Engineer: What surface does this nanobody cover on its target, a gamma carbonic anhydrase family protein from Actinomycetota?

Analyst: Mostly loops, along with a short helical stretch. All structures and binding outcomes here come from computation, not measurement.

Engineer: Here is the target: MTEDLATIVGRGCTIGHLAHLEGCTVEDEALVGTGSIVLHEAVIGARALVGAGAVVPGRMHVPPGSMALGTPAKIREGVDTDPLILPGVKTYISRGRTFREQMRRID

And the starting nanobody, our initial reference: QVQLVESGGGLVQAGGSLRLSCAASGFTFGPLVMAWYRQAPGKEREWVAAINLDTDRTKYADSVKGRFTISRDNAKNTVYLQMNSLKPEDTAVYYCYVLDNGEYWGQGTQVTVSA

Numbering is sequential along each chain, with no antibody scheme. What happens with the nanobody substitutions L32V and A50E?

Analyst: That candidate is a much poorer predicted binder. In the reference, CDR1's L32 rests on target L31 and G33, and CDR2's A50 grazes target P83 and L86. A charge beside those nonpolar residues may be costly, but the candidate has no reliable pose to show it.

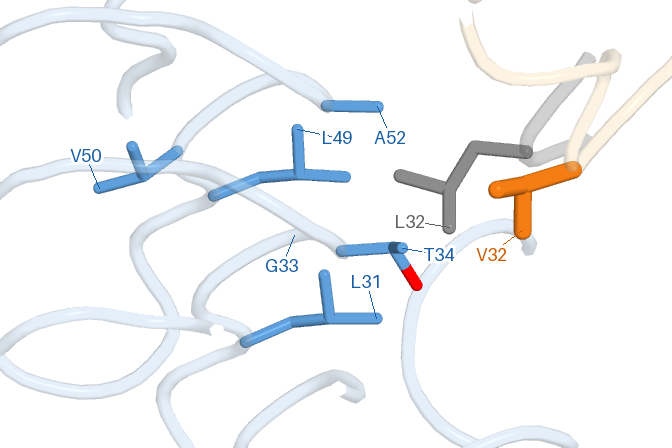
L32V near target L31, G33 and T34, with the old side chain gray, the new one orange and target residues blue. Dashes in these pictures mark polar contacts in a single prediction; the discussion ignores those that don't recur across predictions.

Engineer: What about V33Y with K59R?

Analyst: They are predicted to impair binding severely. V33 in CDR1 only brushes target L84, while K59 in CDR2 forms a salt bridge with target D82 and lies against L86. Arginine keeps the charge, so bulk may be the problem, though the placement is too uncertain to tell.

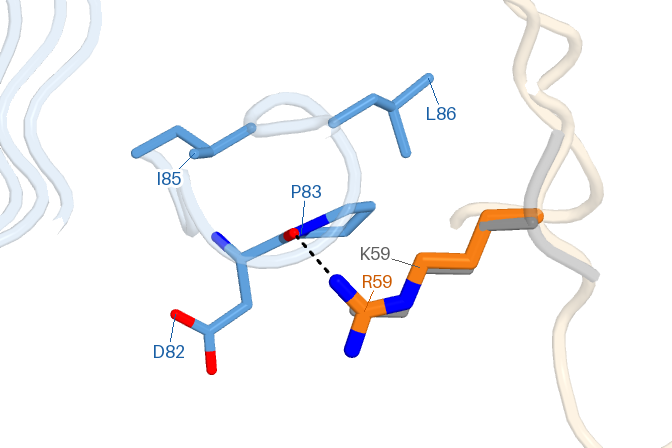
K59R beside target D82, P83, I85 and L86.

Engineer: And V33F with D100G?

Analyst: This is a poorer predicted binder. F33 reaches target L31, L49 and L84, and G100 in CDR3 keeps the backbone hydrogen bond to target A52. However, the binder's L32 loses target L31, and its N101 stops packing against target G70. The ring may crowd its neighbours, or glycine may loosen the loop.

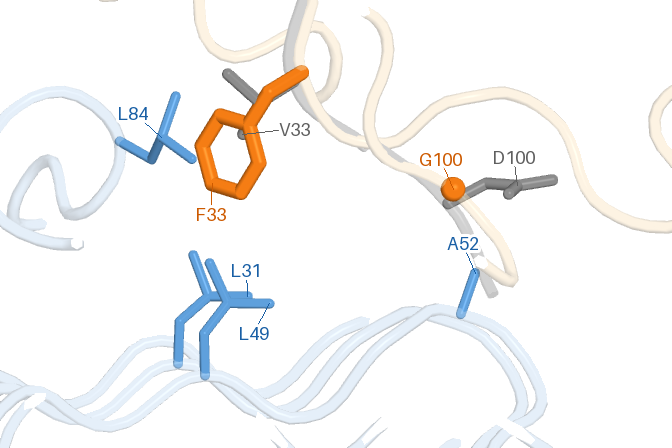
V33F and D100G with target L31, L49, A52 and L84.

Engineer: How do L32E and D54L fare?

Analyst: Predicted binding is essentially unchanged, so the reference stays. E32 keeps leucine's contacts and adds hydrogen bonds to target T34, and L54 in CDR2 settles against target T14. CDR3 meanwhile loses contacts with target A52, L69 and G70, which may cancel those gains.

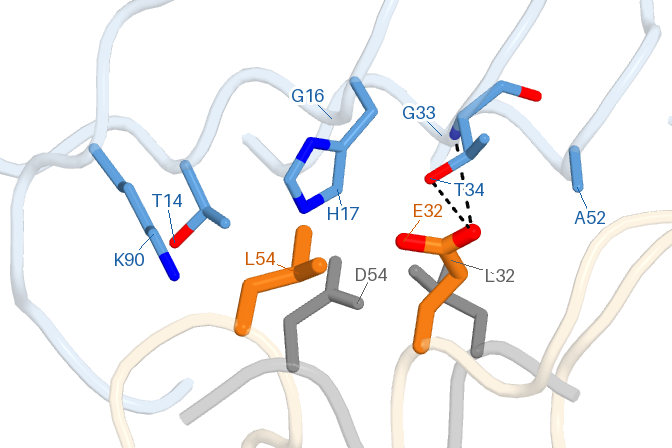
L32E and D54L near target T14, G33, T34 and K90.

Engineer: What do N101I and E103M do in CDR3?

Analyst: They are predicted to impair binding. N101 hydrogen-bonds to target A52, G70 and T71, whereas isoleucine hardly touches the surface. M103 still lies against target M67 and R76 but cannot form glutamate's salt bridge with that arginine. Either polar loss could matter.

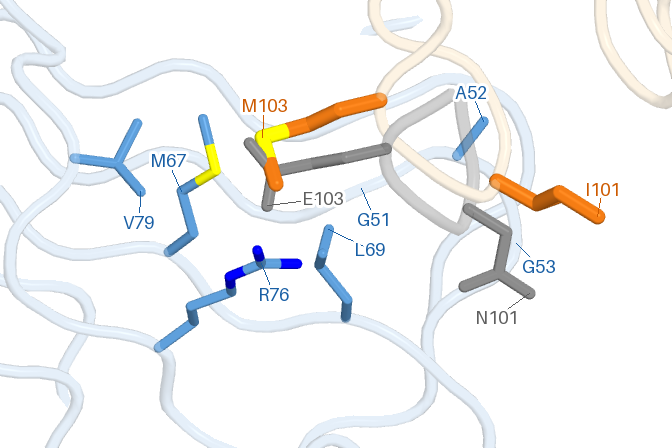
N101I and E103M near target A52, M67, L69 and R76.

Engineer: Suppose we take N52D and L99Y.

Analyst: The result is a far poorer predicted binder. In the reference, CDR2's N52 sits on target L86, and CDR3's L99 on target L49 and L69. Those nonpolar sites may reject a charge or a large ring, but no dependable pose emerges.

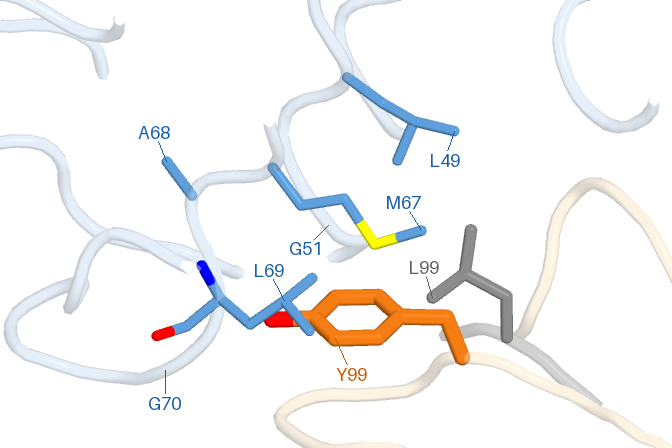
L99Y laid onto the reference's pose, near target L49, M67 and L69.

Engineer: And N52F with L99T, at the same positions?

Analyst: This is about an equally good predicted binder, and the reference stands. F52 spreads over target L84, I85 and L86, while the smaller T99 keeps target L49 but loses L69. Extra packing in one place may offset less in the other.

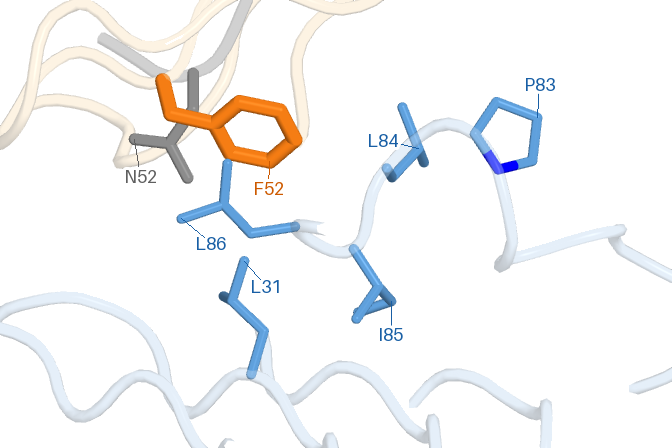
N52F against target L84, I85 and L86.

Engineer: What comes of T55N and D100S?

Analyst: They are predicted to improve binding, and this candidate becomes the reference. N55 in CDR2 brushes target T14 and V89, where threonine had no steady contact, and S100 keeps the backbone bond to target A52. The binder's L32 gains target A52 and its V33 gains L84, but its N101 loses hydrogen bonds to G70. These contacts do not clearly explain the gain.

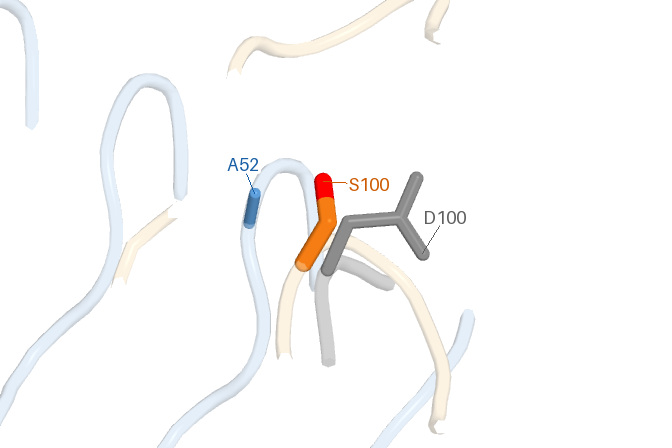
D100S beside target A52.

Engineer: From there, what about L32F and V33T?

Analyst: That makes a poorer predicted binder. F32 adds target L31 to leucine's contacts with G33, G51 and A52, and T33 adds a hydrogen bond to the backbone of target L84. Contacts grow, so they leave the result unexplained; a polar group beside leucine may carry a cost.

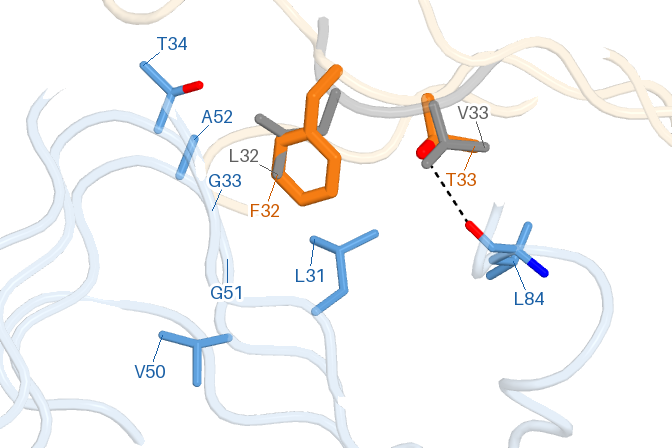
L32F and V33T with target L31, G33, A52 and L84.

Engineer: How about D54H and L99H?

Analyst: The pair is predicted to impair binding. H54 meets target T14 and G16 and hydrogen-bonds to T34, where aspartate made little contact. H99 touches target L49 and M67, as leucine does in this reference, but a polar ring plausibly suits that greasy patch less.

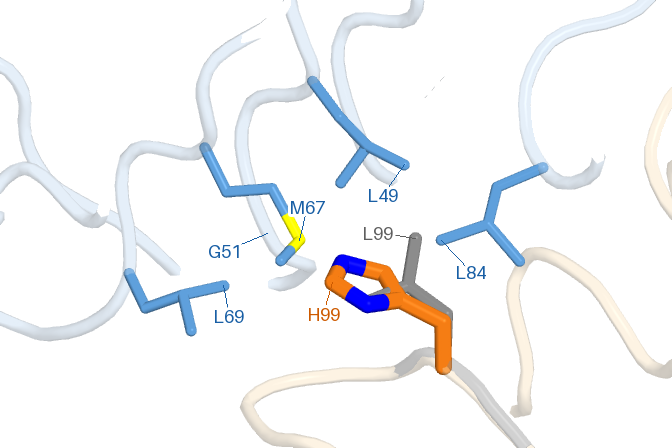
L99H near target L49, M67 and L69.

Engineer: What is the outcome for F29H with V33A?

Analyst: It is a poorer predicted binder. H29 in CDR1 covers target A52 and G53 as phenylalanine does, A33 nearly loses target L84, and the binder's K59 drops its bond to the target D82 backbone. Both substitutions reduce hydrophobic surface, a likely cost.

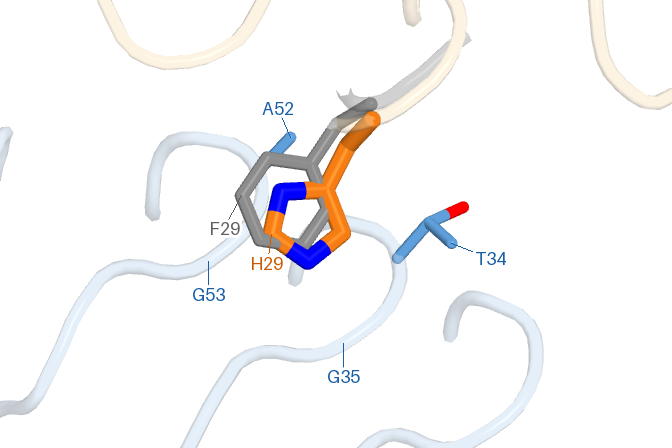
F29H over target T34, G35, A52 and G53.

Engineer: And T58L with N101L?

Analyst: These are predicted to impair binding. Position 58 in CDR2 only skims target L86 either way. L101 packs against target G53 and G70 and forms a backbone bond with G70, where asparagine now makes little contact. But the binder's L32 loses target G51 and A52, and its L99 loses M67, so the local gain may disturb neighbouring packing.

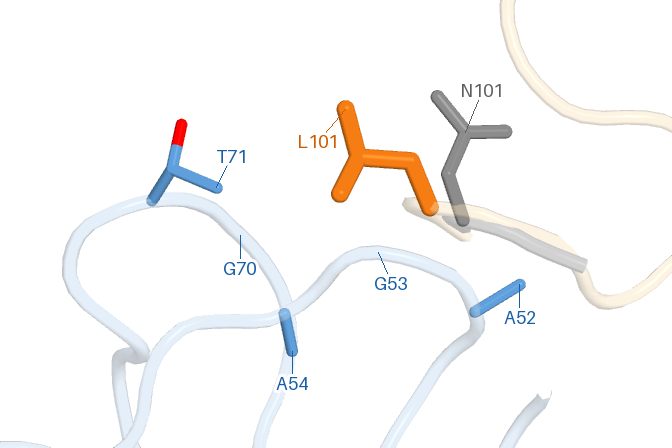
L101 from N101L beside target A52, G53 and G70.

Engineer: What do L32D and D54I give?

Analyst: A better predicted binder, which becomes the reference. D32 gives up target G51 and A52 but hydrogen-bonds to the side chain and backbone of T34. I54 lies against target T14 and G16, a patch aspartate hardly reached. The acid appears to find useful partners while the hydrophobe adds packing. L32E with D54L made similar contacts without a net gain, so exact shape or the surrounding sequence may matter.

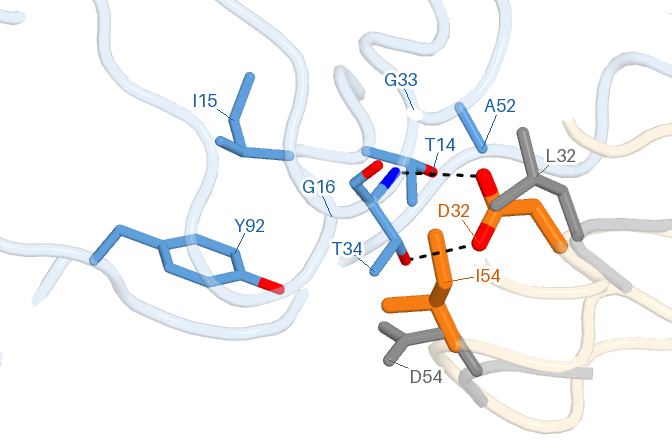
L32D and D54I with target T14, G16, G33 and T34.

Engineer: How do F29W and A50W compare?

Analyst: They are predicted to impair binding. W29 covers target G35, A52 and G53, and W50 reaches target L84 through P87, which alanine scarcely touched. But the pose shifts: the binder's V33 leaves target L84, and its N55 loses the reference's hydrogen bond to the L86 backbone. The added bulk seems to displace the nanobody.

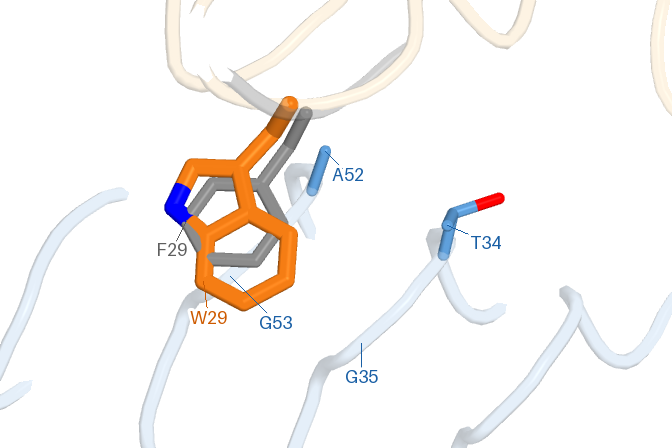
F29W over target T34, G35, A52 and G53.

Engineer: What about G30S and V33I?

Analyst: This candidate is a better predicted binder and takes over as the reference. S30 in CDR1, like glycine, barely meets target T34. I33 keeps target L84 and extends to L31, while the binder's K59 gains target P83 and a bond to the I85 backbone. Isoleucine plausibly fills the space between the leucines, though serine's share cannot be separated.

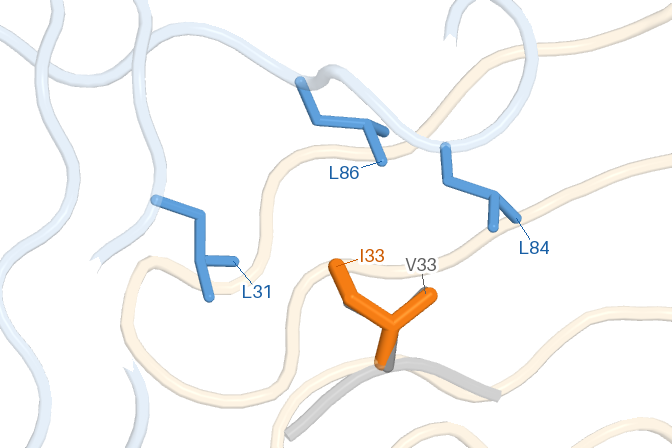
V33I among target L31, L84 and L86.

Engineer: And N55Y with G102D?

Analyst: They are predicted to impair binding. Y55 reaches target T14 and V89 and bonds to the I15 backbone, and D102 in CDR3 forms a salt bridge with target R76 that glycine cannot. Yet the binder's positions 52 and 55 lose their hydrogen bonds to the target L86 backbone, which may be worth more.

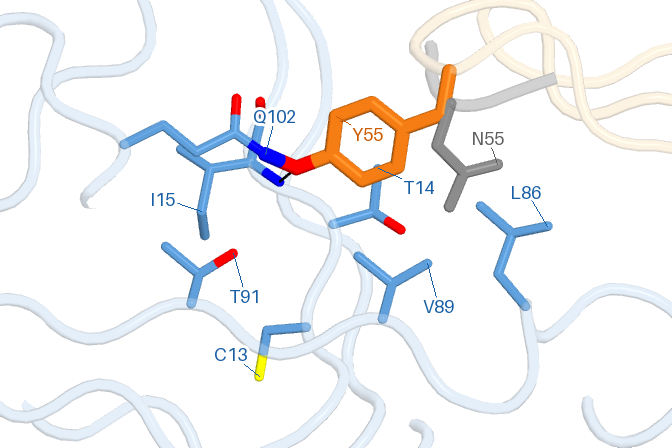
N55Y near target T14, I15, L86 and V89.

Engineer: What happens with I33E and L99Y?

Analyst: We get a much poorer predicted binder. E33 retains only glancing contact with target L31 and L84, placing a charge among leucines. Y99 adds target G51 and L69 to L49 and M67, but CDR2 loses its hydrogen bonds to target L86. Charge, bulk or both probably unsettle the interface.

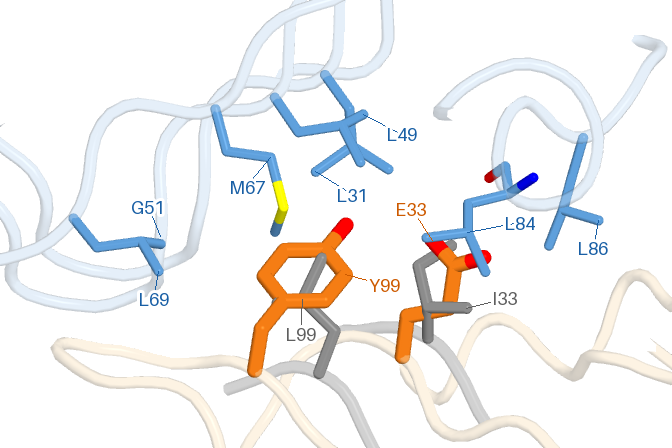
I33E and L99Y with target L31, L49, M67 and L84.

Engineer: How do F29I and K59Q fare?

Analyst: They are predicted to impair binding. I29 keeps target T34 and A52 but loses G35 and G53, flat surface that suits a ring. Q59 removes a positive charge near target R47, but also gives up P83 and the bonds to the D82 and I85 backbones. The losses apparently outweigh any relief from repulsion.

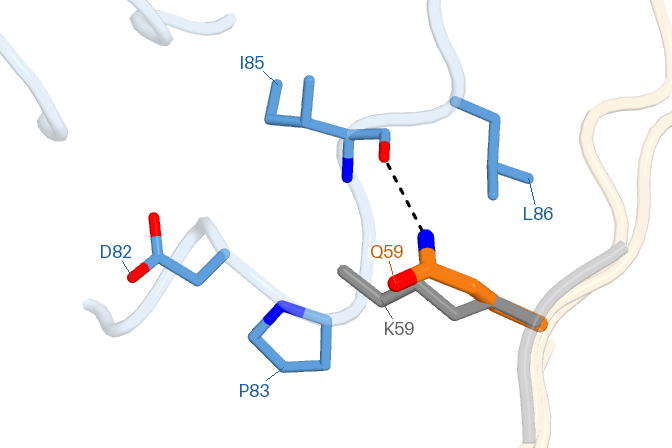
K59Q beside target D82, P83, I85 and L86.

Engineer: And Y97K with L99Y?

Analyst: This is a far poorer predicted binder. Y97 in CDR3 rests on target L84, whereas lysine finds no steady partner. Y99 keeps target M67 but trades L49 for L84, and CDR2 loses contacts with target P83 and L86. Every candidate carrying L99Y falls steeply, suggesting a poor fit, although it never appears alone.

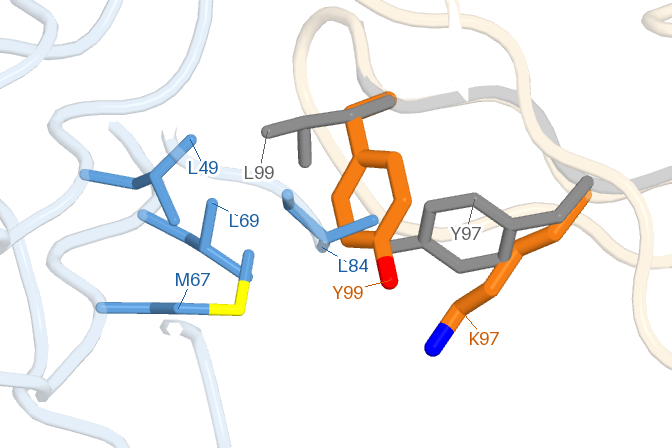
Y97K and L99Y near target L49, M67, L69 and L84.

Engineer: Which design comes out best overall?

Analyst: The one carrying G30S, L32D, V33I, D54I, T55N and D100S. It is a much better predicted binder than the start, with a confidently modelled interface.

Its sequence is: QVQLVESGGGLVQAGGSLRLSCAASGFTFSPDIMAWYRQAPGKEREWVAAINLINDRTKYADSVKGRFTISRDNAKNTVYLQMNSLKPEDTAVYYCYVLSNGEYWGQGTQVTVSA

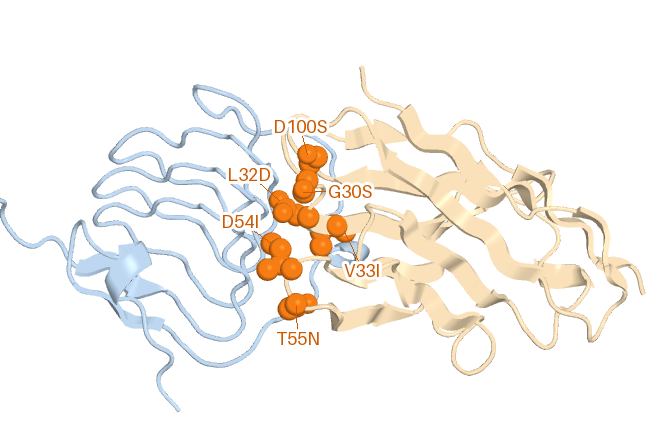
The final complex, with the target pale blue, the binder pale orange and side chains that differ from the start as orange spheres.

Engineer: So what does this target want from a binder?

Analyst: The predictions favor moderately sized hydrophobes on its nonpolar patches: the binder's I33 between target L31 and L84, L99 on L49 and M67, and I54 on T14 and G16. Aromatics suit particular places, with the binder's F29 over target G35, A52 and G53, Y97 on L84, and framework W47 on P83.

They also favor polar groups with definite partners. The binder's D32 bonds to target T34, and its N52, N55, R57 and K59 hold the target backbone between D82 and P87. Its S100 pairs with target A52 through the backbone, and E103 forms a salt bridge with target R76.

The predictions argue against aromatic, polar or undersized residues at binder position 33, tyrosine or histidine at 99, glutamate or tryptophan at 50, and new contacts that cost CDR2 its backbone bonds. Since substitutions come in pairs, each single-position preference remains an inference.